# Fitting antibody loops to an acidic patch on a Streptomyces protein

How can a binder grip a surface where water-loving carboxylates sit beside methionine, isoleucine and tyrosine? That is the problem posed by this site, formed by helices and a loop of a peptidoglycan binding-like domain-containing protein from Streptomyces. All structures and binding effects here are computed rather than measured.

Target sequence: MLTSRRARPLAALVLAASTLGTLLATAPQASASEYRSACFDSVGTRRSANGWLIPARNFQYGSTGVCVRELQSDVASIMGIDPADWPFVDGVFGTKTDDYIKEFQRQHHLIVDGVVGPNTWEALISRTTD

Starting antibody Fv: VH: QVQLQESGPGLVKPSETLSLTCTVSGFSVKFYFLHWVRQAPGKGLEWLGVISLDGKTIYNTPFTSRLTISVDTSKNQFSLKLSSVTAADTAVYYCARTMFRALYHWGQGTLVTVSS VL: EIVLTQSPDFQSVTPKEKVTITCRASQSVSNKLHWYQQKPDQSPKLLIKHASTLQSGIPSRFSGSGSGTDFTLTINSLEAEDAATYYCQQSQSYPLTFGQGTKLEIK

Here is the predicted structure of the unmutated complex.
């Protein structure tokens, strides 16, 4: 069935801590793994209009970095592109990333400008949590 | 609503080329992997091939010399051509779209009979 | 090419019984194994993707399990509407391949 829409995308699904030596985790995490947590750490966070925790900066054609990896991973997942078929989550917001973000914005009735701002971030994050 | 619909001649003569078009709505063919699958009467499903986002095709091995899959972004359609057909090519032909390489959206299928 | 072999080819089943269908791959497909239902004169319908993820709108009596080479589709408490042919499909590598199918009929 449908995924949870909770506004708790903090940290990747964390490992539960154990003093027994066989477990390395502190607690389970249900969010996009290394990219989302690293993106939040890199640029900080803000709240979207509906209360979702989202990255504090906008991204667009020409942007680079771990938050670009996060948004690339999110849009590929939402559009159902198998990782083996999508050649890269490479952290470079080029023409292909721009095309896909605009298509995502169109499909979700957002402003089609290729800019991942608060509303586009919320749409990406809320559909990839859990 | 995602929809796919096959169209084309239902009867094709041996040695000729089978030509089908899949018309889609609810998505743009530009952004998705698009597949053809067929099913001979009373038999199982047979994957024919796929066209990727950049127009690259991958065909199932028996069809590499006879099969062409192409896309027309301006019409939001993709097509299949199978040359030099025989009675063995009689089948219901399906177009489909994947989610994570699972064939999630299917057309209703169209029967093509290869007969003199 | 990865060959998928289903078992059984055919089964006649009493309503409310549990049905198990297996799919064996000629080499590992990890969890990249999907299950379809096809009723007469209809297109296939995706039931389960990635071995165990039940698709939206599919009754909870359907479940899937397995990884690697051995996979199982289970129907708990069969309903009359479940009479159909069931196919597995792997997506680990191209060409994509299907099992030969398992036909279920109601007694």
């Amino acid at each position: 069935m449908l995924t949870s829409r909770r506004a708790r995308p903090l940290a990747a699904l964390v490992l539960a801590a154990s003093t027994l030596g066989t477990l390395l985790a502190t607690a389970p995490q249900a969010s996009a793994s290394e990219y989302r947590s690293a993106c939040f750490d890199s640029v900080g966070t803000r709240r979207s209009a509906n209360g979702w925790l989202i990255p504090a900066r906008n991204f667009q054609y020409g942007s680079t970095g771990v938050c670009v990896r996060e948004l690339q991973s999110d849009v590929a997942s939402i559009m159902g592109i198998d990782p083996a078929d999508w050649p890269f989550v490479d952290g470079v917001f080029g023409t292909k990333t721009d095309d896909y973000i605009k298509e995502f914005q169109r499909q979700h009735h957002l402003i089609v400008d290729g800019v991942v701002g608060p509303n586009t971030w919320e749409a990406l994050i809320s559909r990839t949590t859990d | 609503q995602v929809q796919l619909q096959e169209s084309g001649p239902g009867l094709v003569k041996p040695s000729e080329t089978l030509s089908l078009t899949c018309t889609v709505s609810g998505f743009s063919v530009k952004f998705y992997f698009l597949h053809w699958v067929r099913q001979a009467p009373g038999k199982g499903l047979e994957w024919l091939g796929v066209i990727s986002l950049d127009g690259k095709t991958i065909y199932n091995t028996p069809f590499t010399s006879r099969l062409t899959i192409s896309v027309d972004t301006s019409k939001n359609q993709f097509s299949l051509k199978l040359s030099s057909v025989t009675a063995a090519d009689t089948a219901v032909y399906y177009c489909a779209r994947t989610m994570f390489r699972a064939l999630y959206h299917w057309g209703q299928g169209t029967l093509v009979t290869v007969s003199s | 090419e990865i060959v998928l072999t289903q078992s059984p080819d055919f089964q006649s089943v009493t309503p409310k019984e549990k049905v198990t269908i297996t799919c064996r791959a000629s080499q590992s497909v990890s969890n990249k194994l999907h299950w379809y239902q096809q009723k007469p004169d209809q297109s296939p319908k995706l039931l389960i993707k990635h071995a165990s993820t039940l698709q939206s709108g599919i009754p909870s009596r359907f479940s899937g399990s397995g990884s690697g080479t051995d996979f199982t589709l289970t129907i708990n408490s069969l309903e009359a509407e479940d009479a159909a042919t069931y196919y597995c499909q792997q997506s680990q590598s191209y060409p994509l391949t299907f099992g030969q199918g398992t036909k279920l009929e109601i007694k």

Numbering is sequential along each chain, and heavy and light denote the binder's chains. Each design is made from and compared with the parent sequence, the best so far.

## Heavy p.Phe31Ile

Heavy Phe31 in CDR-H1 rests against target Met79, Asp99, Tyr100 and Glu103, and its backbone hydrogen-bonds to that tyrosine. What does isoleucine do here?

Result: Predicted binding is far weaker. No reliable pose emerges, suggesting that a smaller, branched side chain cannot stand in for the flat ring.

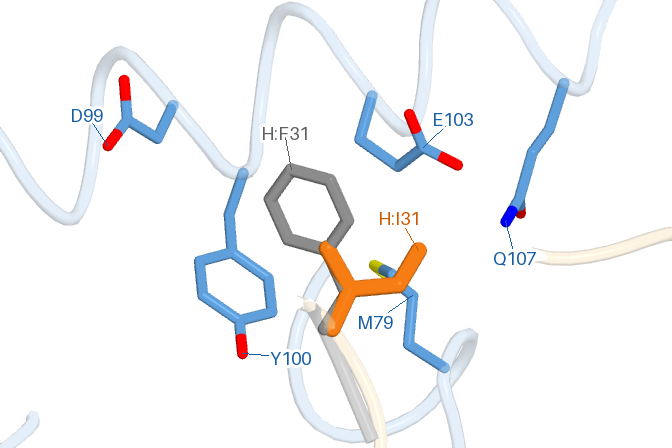
Heavy p.Phe31Ile is overlaid on the parent pose, old side chain gray and new orange, with target Met79, Asp99, Tyr100 and Glu103 in blue. Only one of the repeated predictions is pictured each time, with dashes for its possible hydrogen bonds; the text counts only contacts that most of the models share.

## Heavy p.Phe33Arg/p.Leu53Thr/p.Met99Ser/p.Phe100Asn

Heavy Phe33 in CDR-H1 lies against target Asp85, and heavy Leu53 in CDR-H2 grazes target Tyr100. In CDR-H3, Met99 contacts target Gly80, while Phe100 covers target Ser77, Gly80 and Ile81 and shares a backbone hydrogen bond with the glycine. What happens when all four turn polar?

Result: The combination is predicted to boost binding and becomes the parent sequence. Heavy Arg33 contacts target Asp82 and forms a salt bridge with target Asp85, which heavy Thr53 brushes. Heavy Ser99 skims target Gly80, and heavy Asn100 keeps the backbone bond.

The binder also shifts. The heavy Ser28 backbone now bonds to target Glu103, and heavy Tyr32 gains a bond to the target Met79 backbone and contact with target Ile81. Heavy Phe31 loses its backbone bond, and heavy Asp54 and Arg101 lose salt bridges to target Lys96 and Asp85, respectively. Arginine plausibly suits the acidic loop, though no replacement can be credited alone.

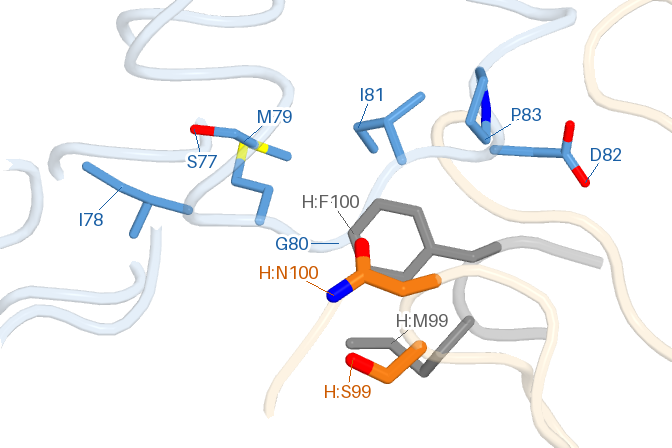
Heavy p.Met99Ser/p.Phe100Asn appears beside target Ser77 through Pro83.

## Heavy p.Arg33Asn

Heavy Arg33 lies along target Asp82 and Asp85, pairing its charge with the latter. How does neutral asparagine compare?

Result: The replacement is computed to be unfavorable, so arginine stays. Heavy Asn33 hydrogen-bonds to target Asp85, but the binder moves and heavy Ser28 loses its bond to target Glu103. A short amide probably serves these carboxylates less well than a long cation.

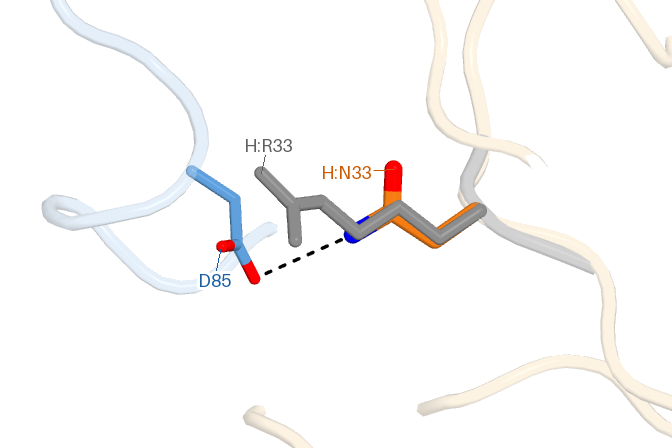
Heavy p.Arg33Asn is shown near target Asp85, with the parent overlaid on the new pose.

## Heavy p.Lys30His/p.Thr53Tyr

Heavy Lys30 in CDR-H1 forms a salt bridge with target Asp99, while heavy Thr53 just reaches target Asp85. What do histidine and tyrosine bring?

Result: The pair is predicted to diminish binding sharply. Heavy Tyr53 hydrogen-bonds to target Lys96, but heavy His30 finds no lasting partner. The lost salt bridge is a likely cost, and tyrosine's bulk may contribute.

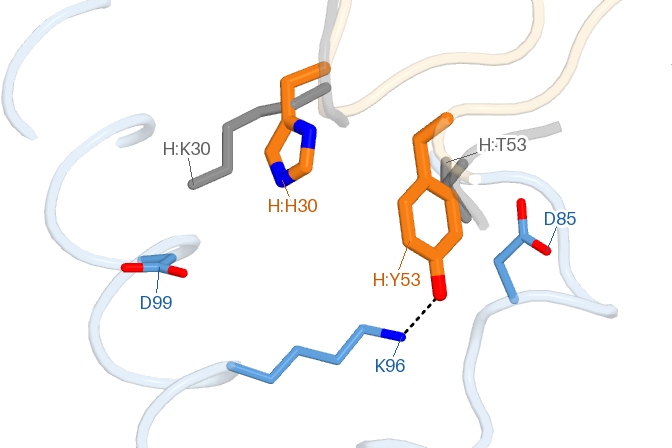
Heavy p.Lys30His/p.Thr53Tyr is drawn with target Asp85, Lys96 and Asp99.

## Heavy p.Tyr32Thr/p.Thr53Ser

Heavy Tyr32 in CDR-H1 leans on target Met79 and Ile81 and hydrogen-bonds to the target's Gln107 and Met79 backbone. Heavy Thr53 grazes target Asp85. What if both shrink but keep a hydroxyl?

Result: Predicted binding is much weaker, and the binder cannot be placed with confidence. Threonine lacks tyrosine's reach and ring surface, but either replacement could be responsible.

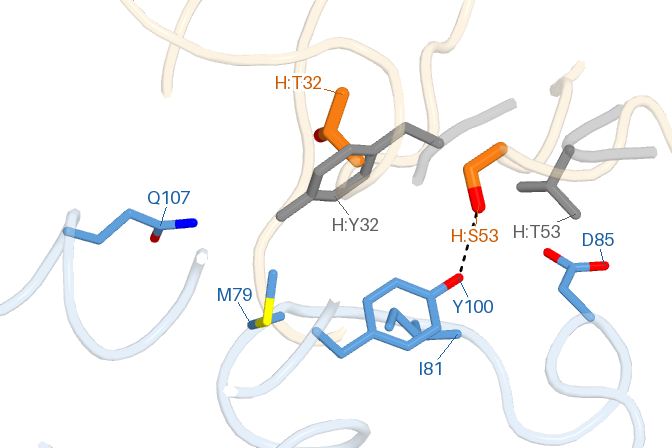
Heavy p.Tyr32Thr/p.Thr53Ser appears with target Met79, Ile81, Asp85 and Gln107.

## Heavy p.Phe27Leu/p.Ser28Thr/p.Phe31Trp/p.Arg33Tyr

In CDR-H1, Phe27 skims target Glu103 and Gln107, and the Ser28 backbone bonds to that glutamate. Heavy Phe31 sits against target Met79, Asp99, Tyr100 and Glu103, and heavy Arg33 against target Asp82 and Asp85. How does the reworked loop fare?

Result: The design is computed to be highly unfavorable, with no dependable pose. Tryptophan may crowd the phenylalanine's space, and tyrosine removes a charge facing the acidic loop.

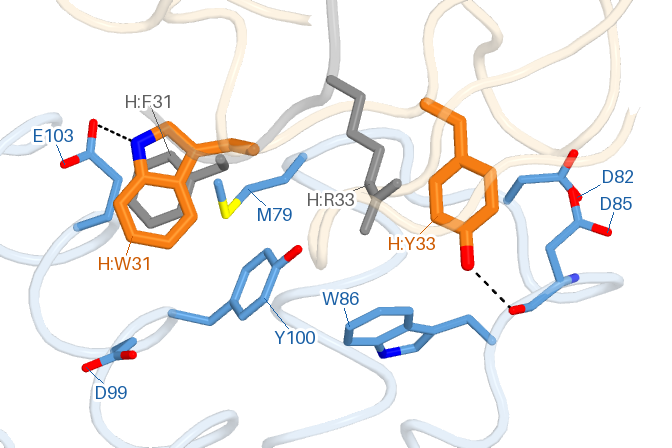
Heavy p.Phe31Trp/p.Arg33Tyr is shown with target Met79, Asp82, Asp85 and Tyr100.

## Heavy p.Phe27Tyr/p.Ser28Glu/p.Phe31His/p.Ser99Gly

Heavy Phe27, Ser28 and Phe31 gather around target Glu103, the last also contacting target Met79, Asp99 and Tyr100. Heavy Ser99 brushes target Gly80. What follows from a more polar CDR-H1 and a glycine in CDR-H3?

Result: These replacements are predicted to diminish binding greatly, and the pose is uncertain. Histidine offers less nonpolar surface and glutamate might repel target Glu103, but their effects cannot be separated.

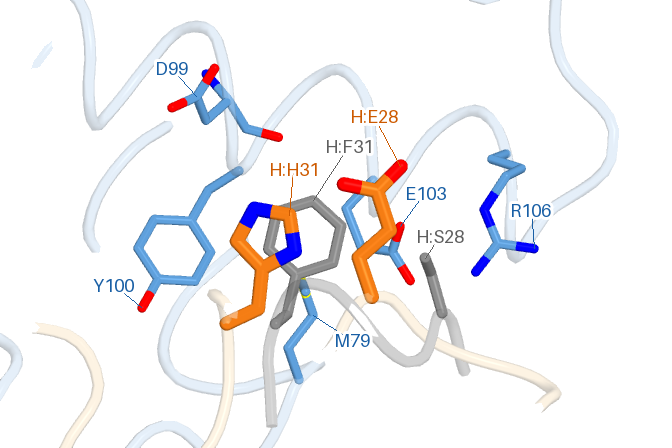
Heavy p.Ser28Glu/p.Phe31His appears near target Met79, Tyr100, Glu103 and Arg106.

## Heavy p.Tyr32Ile/p.Arg33Tyr

Heavy Tyr32 engages target Met79, Ile81 and Gln107, while heavy Arg33 meets target Asp82 and Asp85. What if isoleucine and tyrosine take their places?

Result: Predicted binding is far weaker, with no trustworthy pose. The likely cost is giving up both the original tyrosine's hydrogen bonds and the arginine's charge.

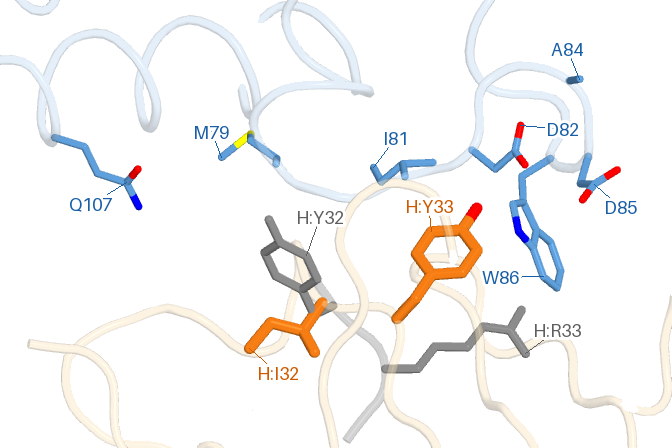
Heavy p.Tyr32Ile/p.Arg33Tyr is drawn with target Met79, Ile81, Asp82, Asp85 and Gln107.

## Heavy p.Thr98Ser/p.Asn100Ile

In CDR-H3, Thr98 lightly touches target Gly80, and Asn100 bonds to it backbone to backbone. What do serine and isoleucine change?

Result: The pair is computed to be strongly unfavorable. Heavy Ser98 keeps the light contact, but heavy Ile100 loses the bond and only grazes target Gly80 and Pro83. Since phenylalanine and asparagine both allow that bond, isoleucine's branching near the backbone may be the obstacle, although serine could also alter the loop.

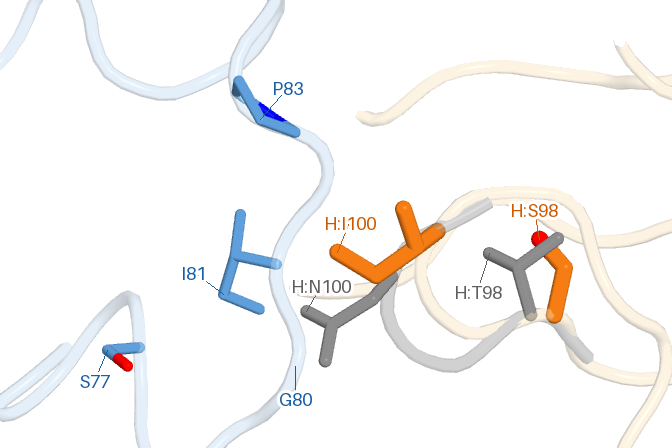
Heavy p.Thr98Ser/p.Asn100Ile appears beside target Ser77, Gly80, Ile81 and Pro83.

## Heavy p.Thr53Ser

Heavy Thr53 makes only glancing contact with target Asp85. What does removing its methyl group do?

Result: Predicted binding is much weaker, and no convincing pose remains. So faint a contact does not explain this. The replacement could also account for the earlier outcome of heavy p.Tyr32Thr/p.Thr53Ser.

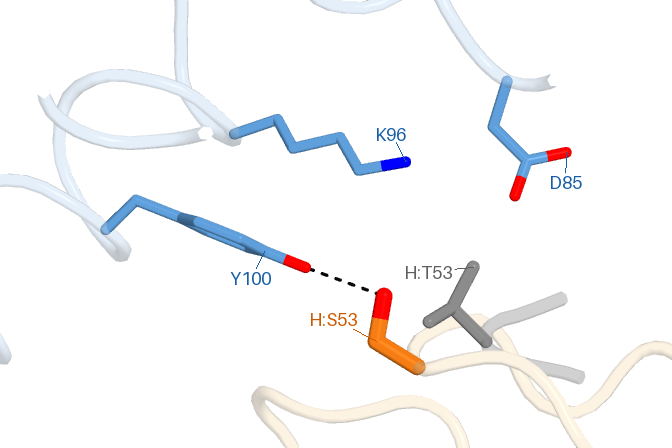
Heavy p.Thr53Ser is shown with target Asp85, Lys96 and Tyr100.

## Heavy p.Arg33Gly/p.Thr53Leu/p.Ser99Met/p.Asn100Phe

Heavy Arg33 contacts target Asp82 and Asp85, heavy Thr53 brushes the latter, and heavy Ser99 and Asn100 meet target Gly80. What if arginine becomes glycine and the others revert to their starting residues?

Result: The design is predicted to diminish binding severely and has no reliable pose. It differs from the starting Fv only at heavy position 33, which suggests that the acidic loop needs a side chain there to rest against.

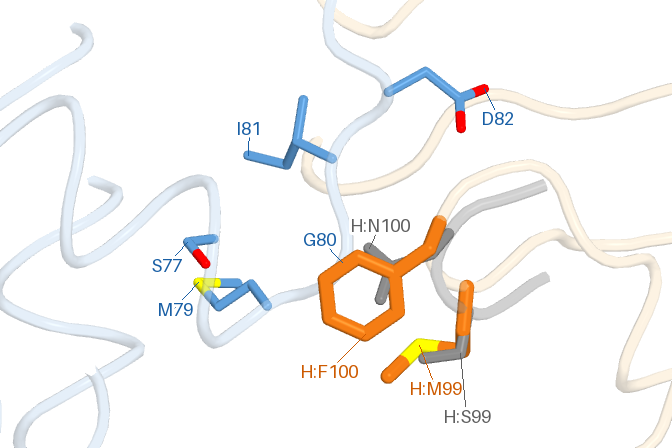
Heavy p.Ser99Met/p.Asn100Phe is drawn near target Ser77 and Met79 through Asp82.

## Heavy p.Tyr104Glu

Heavy Tyr104 in CDR-H3 has no persistent contact with the target. What does glutamate do there?

Result: Predicted binding is stronger, and this design becomes the parent sequence. Heavy Glu104 has no lasting target partner either, so direct contacts leave the gain unexplained.

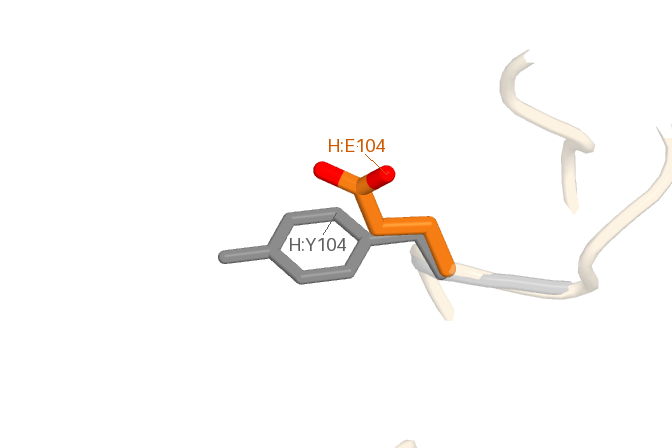
Heavy p.Tyr104Glu is shown with the parent overlaid on the new pose and no target residue near enough to draw.

## Heavy p.Tyr32Leu/p.Arg33Lys/p.Ser99Thr/p.Asn100Ser

Heavy Tyr32 contacts target Met79, Ile81 and Gln107, and heavy Arg33 now forms salt bridges with target Asp82 and Asp85. Heavy Ser99 and Asn100 meet target Gly80. How do broadly similar side chains compare?

Result: The set is computed to be very unfavorable, leaving the pose in doubt. Leucine has no hydroxyl, and lysine may span the carboxylates less well than arginine's forked tip, but neither is tested alone.

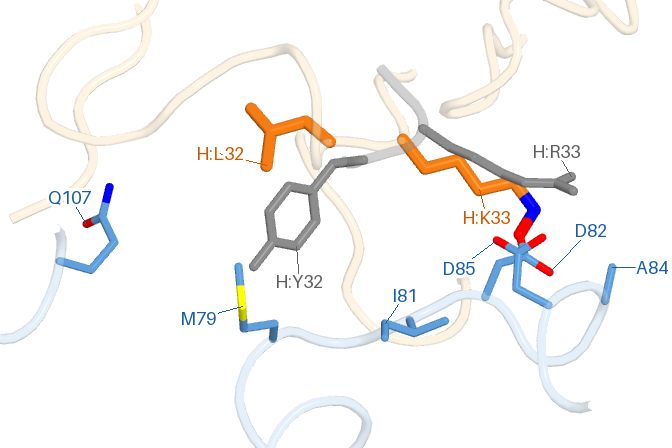
Heavy p.Tyr32Leu/p.Arg33Lys appears with target Met79, Ile81, Asp82, Asp85 and Gln107.

## Heavy p.Ile58Thr/light p.Leu96Tyr

Neither heavy Ile58 in CDR-H2 nor light Leu96 in CDR-L3 consistently touches the target. What happens with threonine and tyrosine?

Result: The pair is computed to be favorable and is kept. Light Tyr96 just reaches target Asp82, while heavy Thr58 makes no lasting contact. The longer, polar side chain may suit the interface's acidic rim, but the credit cannot be divided.

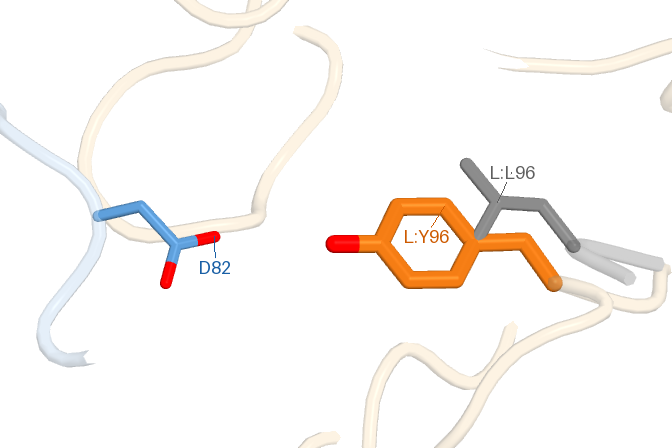
Light p.Leu96Tyr is shown beside target Asp82.

## Which design is best overall?

The best combines heavy p.Phe33Arg/p.Leu53Thr/p.Ile58Thr/p.Met99Ser/p.Phe100Asn/p.Tyr104Glu with light p.Leu96Tyr. Its predicted binding is far stronger than that of the starting Fv, and its interface is modelled with confidence.

Final sequence: VH: QVQLQESGPGLVKPSETLSLTCTVSGFSVKFYRLHWVRQAPGKGLEWLGVISTDGKTTYNTPFTSRLTISVDTSKNQFSLKLSSVTAADTAVYYCARTSNRALEHWGQGTLVTVSS VL: EIVLTQSPDFQSVTPKEKVTITCRASQSVSNKLHWYQQKPDQSPKLLIKHASTLQSGIPSRFSGSGSGTDFTLTINSLEAEDAATYYCQQSQSYPYTFGQGTKLEIK

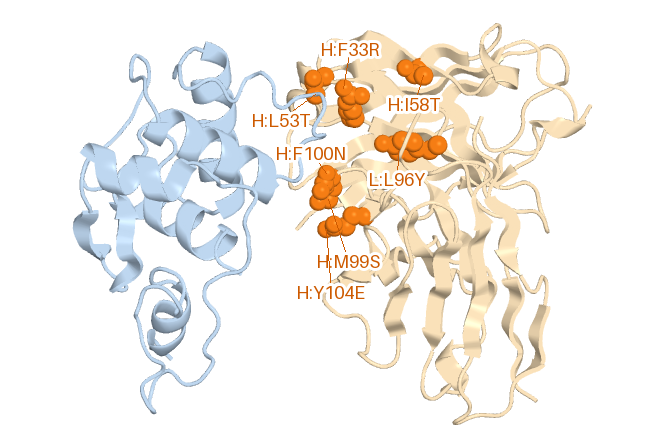
The whole complex shows the target in pale blue, the binder in pale orange and the changed side chains as orange spheres.

## What does this target want from a binder?

The predictions favor an interface carried by CDR-H1. Heavy Phe31 lays a ring against the target's helices, and heavy Arg33 pairs with target Asp82 and Asp85. Single replacements support both choices. Heavy Lys30 offers a cation to target Asp99, and heavy Tyr32 offers a ring and hydroxyl to target Met79, Ile81 and Gln107, although these two are only tested in combination.

Backbone hydrogen bonds join heavy Ser28 to target Glu103 and heavy Asn100 to target Gly80, while heavy Arg101 adds a salt bridge to target Asp82. The predictions also favor heavy Thr53, heavy Glu104 and the pairing of heavy Thr58 with light Tyr96, for less evident reasons.

They argue against exchanging the CDR-H1 aromatics, removing cations that face target aspartates, or disturbing the backbone bond to target Gly80. Even a conservative replacement at a faint contact can be costly.